# Side-chain changes at a nanobody interface with ATP synthase subunit delta

The target is ATP synthase subunit delta from Eubacteriales, possibly a single domain of it.

Target sequence: MAAVDKTYGDALFSLVTEEDEKALPDILGQLKGVSEVFAAEPDFIKLLRTPTIPIEEKTALVKEVFDGKVHKFVVNFLCILTENDRLPDFERILAYFTGLYNEKLGIADVTVTSAMPLSDTAAEKIRAKMAEITGKTVNMTLKTDNKLIGGVVISYGNTTIDGSVKARLEQLKADIAGTID

Starting nanobody (VHH), numbered sequentially: EVQLVESGGGLVQPGGSLTLSCAASGFTFSNSAMAWYRQAPGKKRELVAGINVIGFTKYMDSVKGRFTISRDNAKNSVYLQMNSLRAEDTAVYYCATPRGGYALGSLREENIDLWGQGTLVTVSS

Predicted starting complex, target first:
Amino acid sequence: MAAVDKTYGDALFSLVTEEDEKALPDILGQLKGVSEVFAAEPDFIKLLRTPTIPIEEKTALVKEVFDGKVHKFVVNFLCILTENDRLPDFERILAYFTGLYNEKLGIADVTVTSAMPLSDTAAEKIRAKMAEITGKTVNMTLKTDNKLIGGVVISYGNTTIDGSVKARLEQLKADIAGTID
Amino acid sequence: EVQLVESGGGLVQPGGSLTLSCAASGFTFSNSAMAWYRQAPGKKRELVAGINVIGFTKYMDSVKGRFTISRDNAKNSVYLQMNSLRAEDTAVYYCATPRGGYALGSLREENIDLWGQGTLVTVSS
């Protein structure tokens, strides 16, 4: 974890939780929406990083694009990242902020990758088992990868499970119980 | 009553225009990405347009420049403006959401957990 990610992520998270905590879910969603804009418009970040453009013009452009679309804390945060030339770090900062959010709300982010799309029943069994194992609300993302050697790969934190869903979930439960003990 | 209700479908001549509307209820609309899907007879359902929580959009290639997706968070509504309609646009159009998925990437069909009933658009020469 880079010190930059912690510095900026903690600052925004603390501001929101201290000043407008009920906006926290909306702010997370807005930051993820901004991430998609940056990914789709890489020339926008390049423009904001151009050394010959005055900082005032850069922050005015950020406000022009995002005012009225995101919370004022998000606009101000993007201006700060622009002023400090930290826009390249945005994705790592967002990942750190998301981690803080998940810990505060007791959310487990679980990614399930399978060779073929999972049935609704199979997906719900996985979600329910992960909720049981972690004691948390499960936010599950489903992905399909037809190059997958095993049938299902489940990722949670630093733990990755490959193979039979039932057998591997029981192994994950044992591993987590030994760690929490 | 968690639901998506589409309206605005109908019969239109080639080159004509329609506006589809989708009213959402029973969930937090403002933090959900929204999509329009369509299914023509005998074809698989396909993503037509998506919009993330801050208004950034994506479109399938065949509708770029002709269709515009928009959202109004105050009215819990998403719209699809369809211009220069063609016969191949004939389909049942569905409003869709992963609910709580913020991003355009969340609009993949396997992540959709709420669908509307659909509204039929017929483009007839």

All structures and effects on binding are computed rather than measured.

## CDR3 contacts

The first variant carries N111->S, at a CDR3 asparagine that only grazes target L142. It ranks far worse than the starting design, which remains the incumbent. No reliable binding pose emerges, and so slight a contact does not explain the loss.

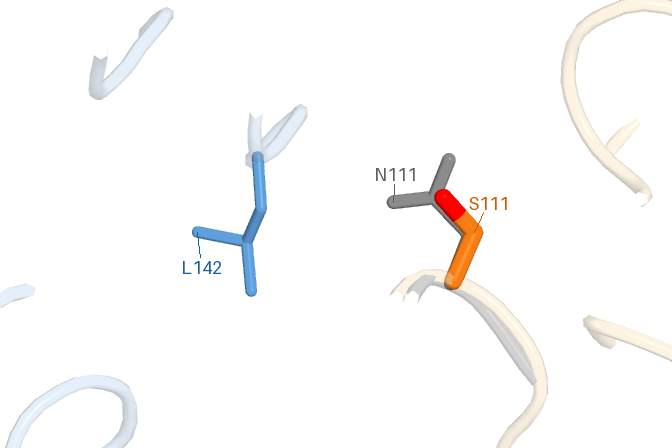
N111->S laid onto the earlier design's pose near target L142, with the old side chain gray, the new one orange and target residues blue. The close-ups each come from a single predicted structure, whose polar contacts are dashed; the text counts only contacts that most of the models share.

G105->S adds a side chain to a CDR3 glycine whose backbone hydrogen-bonds to target E36. Predicted binding is far worse, and the glycine stays. The nanobody cannot be placed with confidence, possibly because the starting loop accommodates serine poorly.

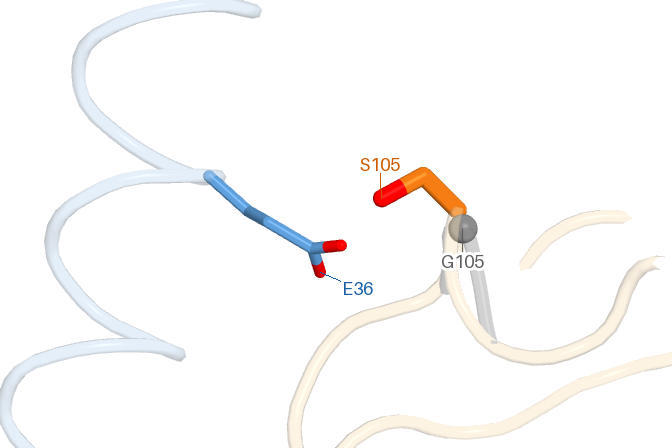
G105->S with target E36.

A103->N replaces a CDR3 alanine that rests against target E36. This variant ranks far better and becomes the incumbent. The asparagine keeps the E36 contact and adds a hydrogen bond to the backbone of target K32. Its amide probably ties the loop to the helix in a way that a methyl group cannot.

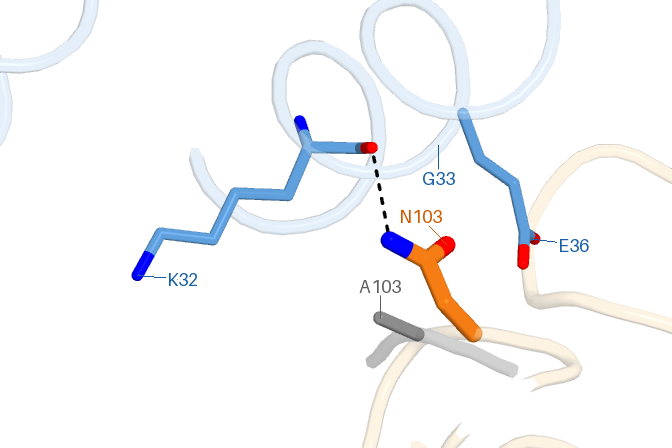
A103->N with target K32, G33 and E36.

## CDR1 and CDR3 along the target helix

In CDR1, N31->S shortens a residue that brushes target P25 and D26. The variant ranks worse than the incumbent and is set aside. Serine forms a hydrogen bond to D26, but the bond from binder N103 to the target K32 backbone disappears, a loss that may outweigh the local gain.

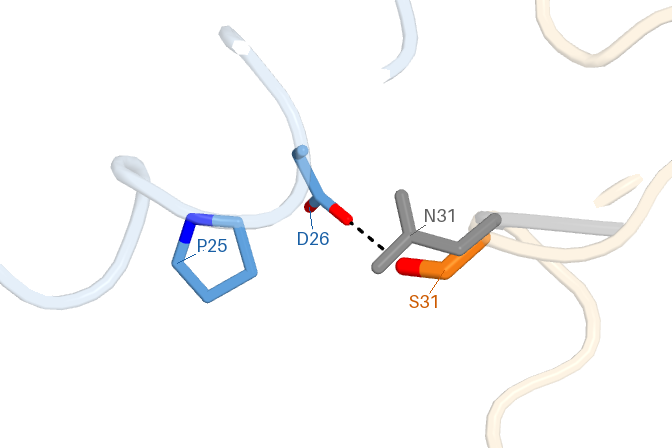
N31->S with target P25 and D26.

Y102->D removes a CDR3 aromatic ring lying against target G29 and K32. The result is predicted to bind worse, so tyrosine is retained. Aspartate touches both residues and makes a salt bridge with K32, yet binder N103 again loses its bond to that residue's backbone. The charge pair apparently fails to make up for the ring and the hydrogen bond.

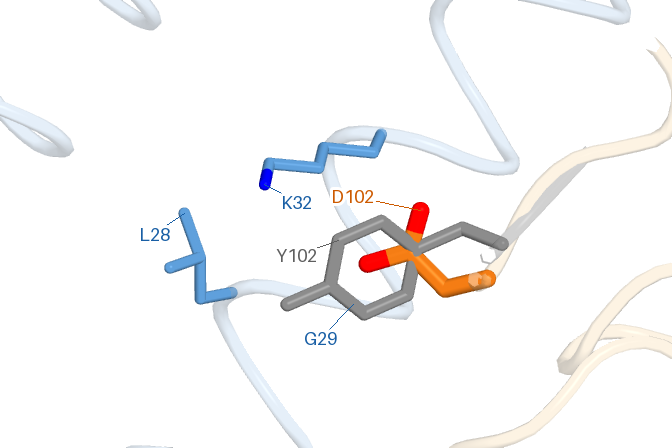
Y102->D with target L28, G29 and K32.

L104->R puts a positive charge in place of a CDR3 leucine that contacts target E36 and hydrogen-bonds to it through the main chain. It ranks far worse and is dropped. Although arginine might be expected to pair with glutamate, it finds no stable partner, and the pose shifts. Binder F56 leaves target A40 for V65, F66 and K69, while binder S30 and V53 lose their respective contacts with target D26 and G29. Leucine may therefore help hold the wider interface in register.

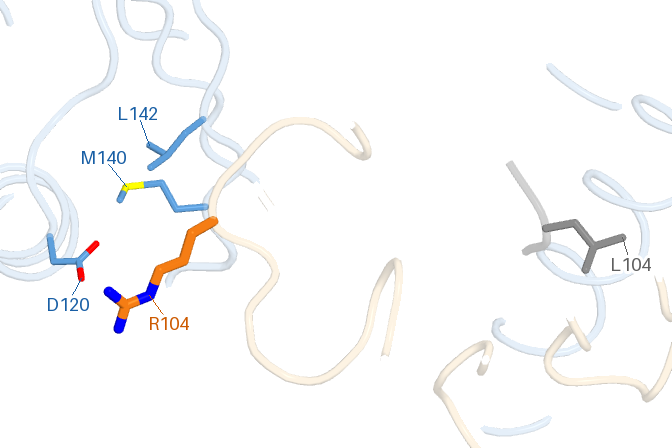
L104->R with target D120, M140 and L142, the old binder laid onto the new pose.

N31->D turns the CDR1 amide at the edge of target P25 and D26 into a carboxylate. Modelled binding is far worse, leaving the incumbent in place. The variant has no dependable pose. Repulsion from D26 could contribute, though the earlier loss with neutral serine suggests that the amide itself matters.

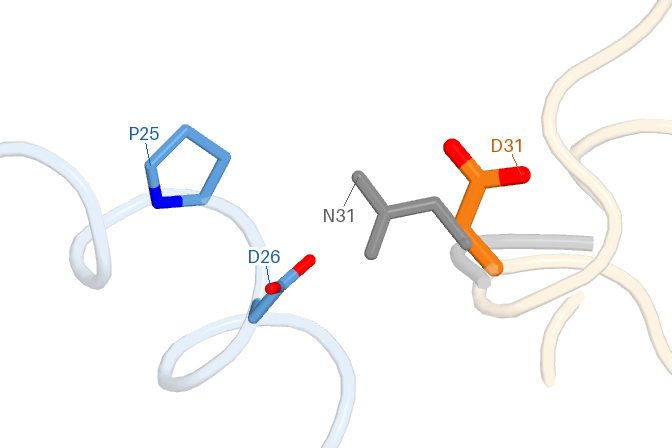
N31->D with target P25 and D26.

With L104->K, lysine replaces the leucine that meets target E36 by packing and a backbone hydrogen bond. The variant ranks worse and is not kept. Like arginine, lysine makes no lasting target contact, and the nanobody shifts with the same gains and losses elsewhere. A long, charged side chain seems unable to keep this part of the loop seated.

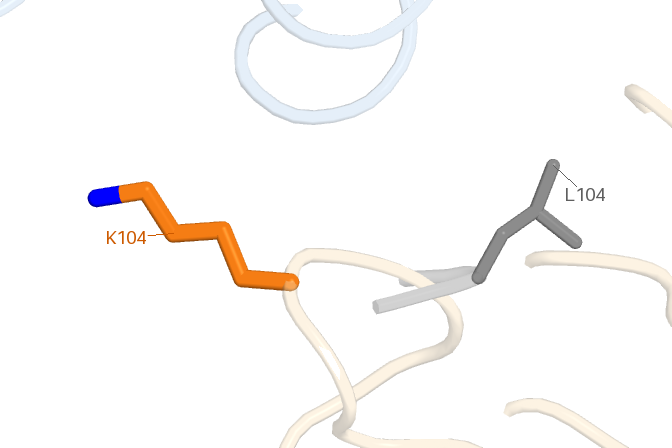
L104->K, the old binder laid onto the new pose, with no target residue close enough to draw.

L104->W exchanges the same leucine at target E36 for a large aromatic residue. It is predicted to bind far worse, and leucine stays. Both local interactions with E36 survive, but hydrogen bonds are lost from binder S30 to target D26 and from binder N103 to the target K32 backbone. The added bulk plausibly disturbs the surrounding fit, so hydrophobicity alone appears insufficient.

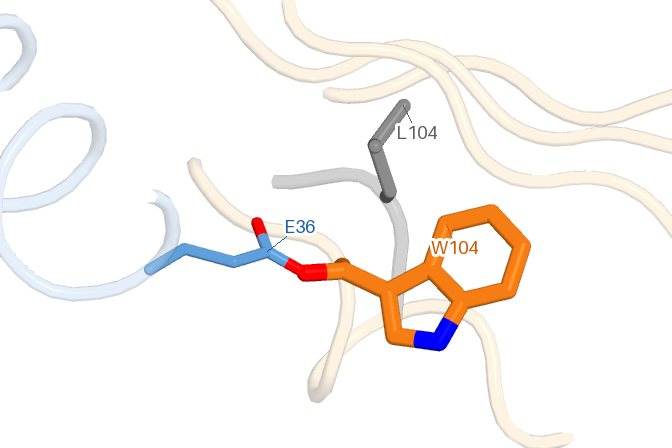
L104->W with target E36.

## CDR2 against the helix face

V53->H introduces an imidazole ring where a CDR2 valine sits against target G29. This change ranks far worse and is discarded. No convincing complex is predicted. Because glycine lets a partner come very close to the helix backbone, there may be room here only for a compact side chain.

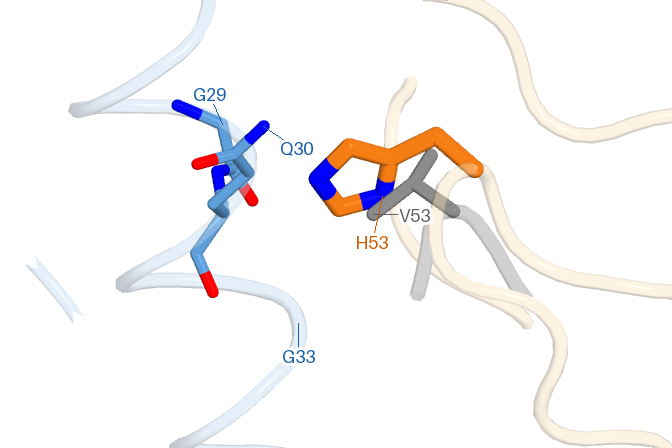
V53->H with target G29, Q30 and G33.

V53->Y replaces that valine, opposite target G29, with tyrosine. Binding is again expected to be far worse, and the incumbent stands. The pose is unresolved, as with histidine, which is consistent with either ring crowding the helix.

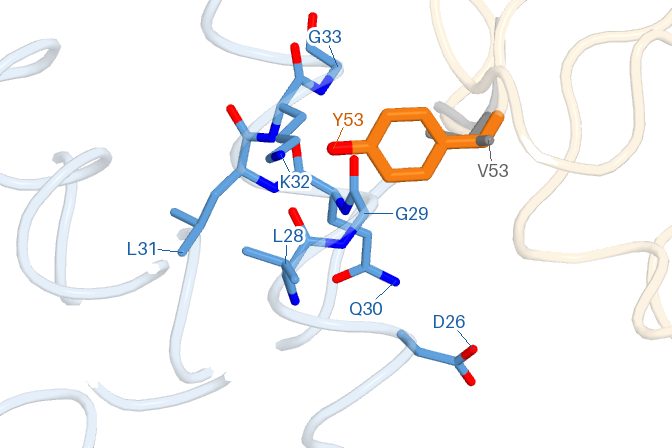
V53->Y laid onto the earlier design's pose, with target D26 and L28 through G33.

N52->R alters the CDR2 asparagine that hydrogen-bonds to target E36. The variant ranks far worse, so asparagine is retained. Its placement on the target is uncertain. Arginine complements the charge of E36, but is probably too long for a site that suits a short amide.

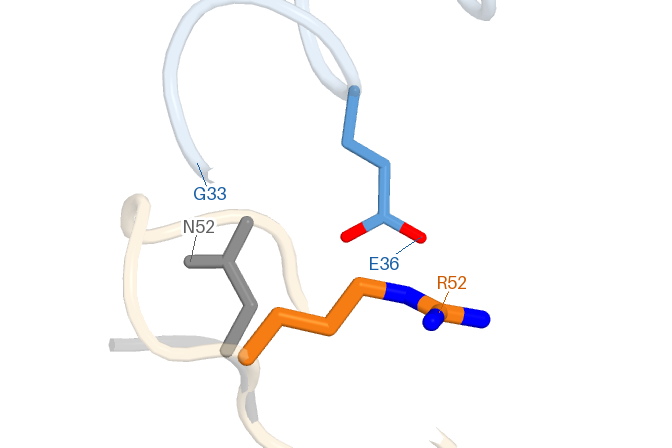
N52->R laid onto the earlier design's pose, with target G33 and E36.

## Loop residues facing target E36 and D26

N103->W replaces the CDR3 asparagine that bonds to the target K32 backbone and leans on E36. Predicted binding is far worse, and N103 is kept. No well-defined pose results, perhaps because the indole cannot reproduce the amide's bonding geometry in the available space.

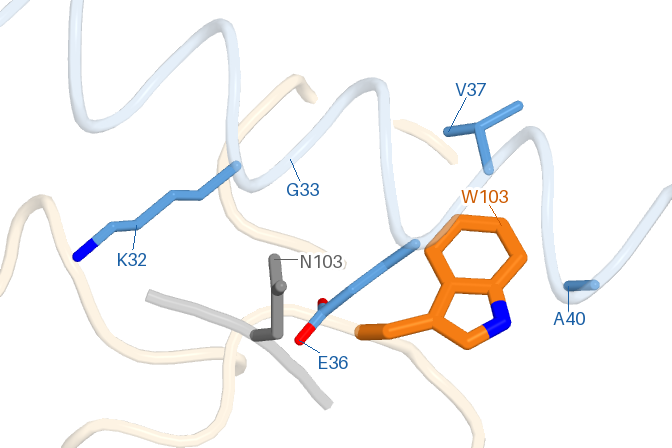
N103->W with target K32, G33, E36, V37 and A40.

G105->S, now in the design carrying N103, changes the glycine whose backbone bonds to target E36. The variant ranks better and becomes the incumbent. Serine preserves that backbone bond, while binder V53 loses contact with target G29; these contacts do not explain the gain. The same change ranks far worse alongside A103, so its effect depends on position 103. One possibility is that N103 holds the loop in a shape that accepts serine.

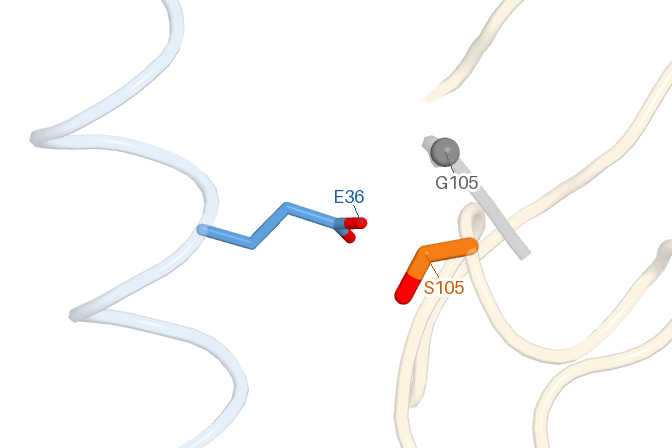
G105->S with target E36.

N31->K places lysine at the CDR1 position that, in this incumbent, hydrogen-bonds to target D26. It ranks far worse and is not carried forward. Despite the nearby acidic residue, no reliable pose is found. Together with the serine and aspartate variants, this suggests a preference for the length and neutral amide of asparagine.

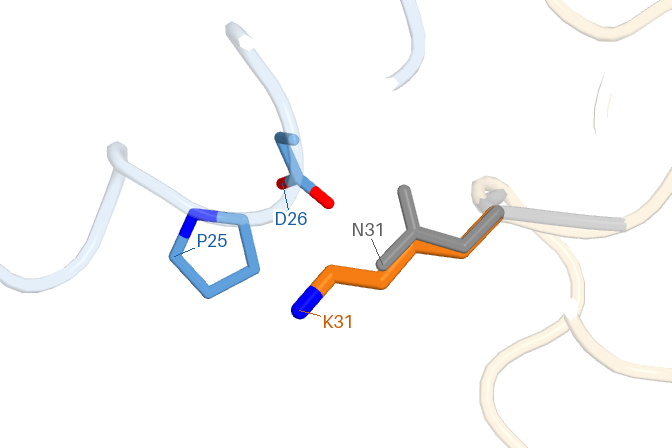
N31->K laid onto the earlier design's pose, with target P25 and D26.

L104->N substitutes a polar residue of similar size for the leucine that lies against target E36 and bonds to it through the backbone. The variant is predicted to bind far worse, and the incumbent is unchanged. Asparagine holds no persistent contact, and the pose moves. Binder F56 trades target E36 and A40 for V65, F66 and K69, and binder Y102 separates from target G29. All the changes at position 104 fit a need for a nonpolar side chain of moderate size.

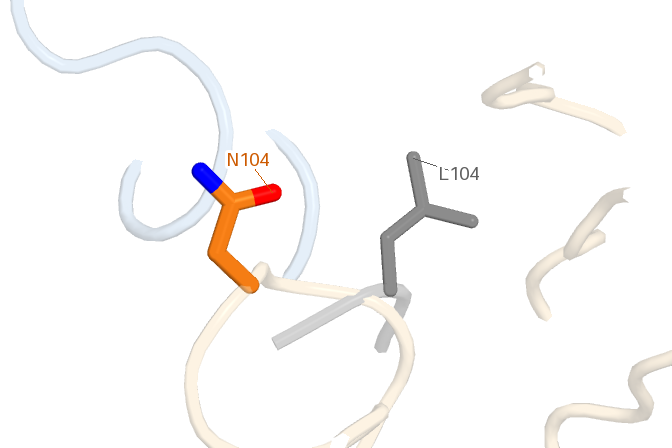
L104->N, the old binder laid onto the new pose, with no target residue near enough to draw.

## The interface as a whole

The best design carries A103->N + G105->S. It ranks far better than the starting nanobody, and its interface is predicted with confidence.

Final sequence: EVQLVESGGGLVQPGGSLTLSCAASGFTFSNSAMAWYRQAPGKKRELVAGINVIGFTKYMDSVKGRFTISRDNAKNSVYLQMNSLRAEDTAVYYCATPRGGYNLSSLREENIDLWGQGTLVTVSS

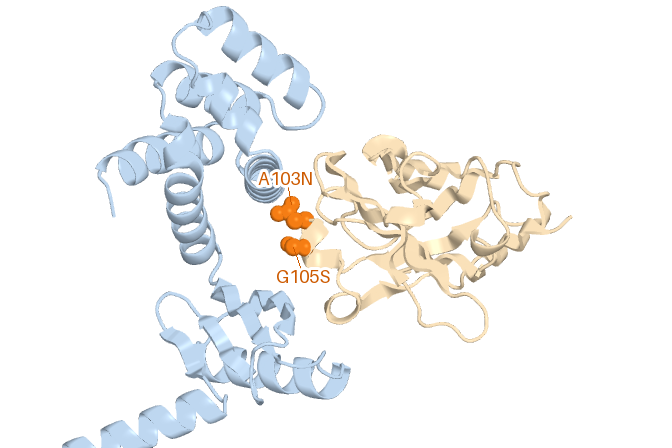
The whole final complex, with the target pale blue, the binder pale orange and the side chains that differ from the start as orange spheres.

The predictions favor a binder that follows the target helix from D26 to A40 and surrounds E36 with neutral hydrogen-bond donors. Binder N52 bonds to target E36 and the G33 backbone, while the backbones of binder L104 and S105 also engage E36. Asparagine is preferred at binder position 103, reaching the target K32 backbone, and at position 31, reaching target D26. Serine at 105 is favored with N103 but not with A103.

Nonpolar and aromatic side chains supply the packing. Binder I54 contacts target Q30, G33, V34, F66 and V70, binder F56 covers target E36, V37 and A40, and binder Y102 lies over target G29 and K32. On a target strand, T144 and the L142 backbone form hydrogen bonds with binder E110 and N111, respectively. I54, F56 and E110 are never varied, so their roles rest on modelled contacts alone.

The predictions disfavor rings at binder position 53, tryptophan at 103 or 104, polar replacements for L104, and shortening N31 or N111 to serine. They also disfavor the charges tried at 31, 52, 102 and 104, even where an opposite charge lies nearby. Close fit and short, neutral hydrogen-bonding groups appear to suit this surface best.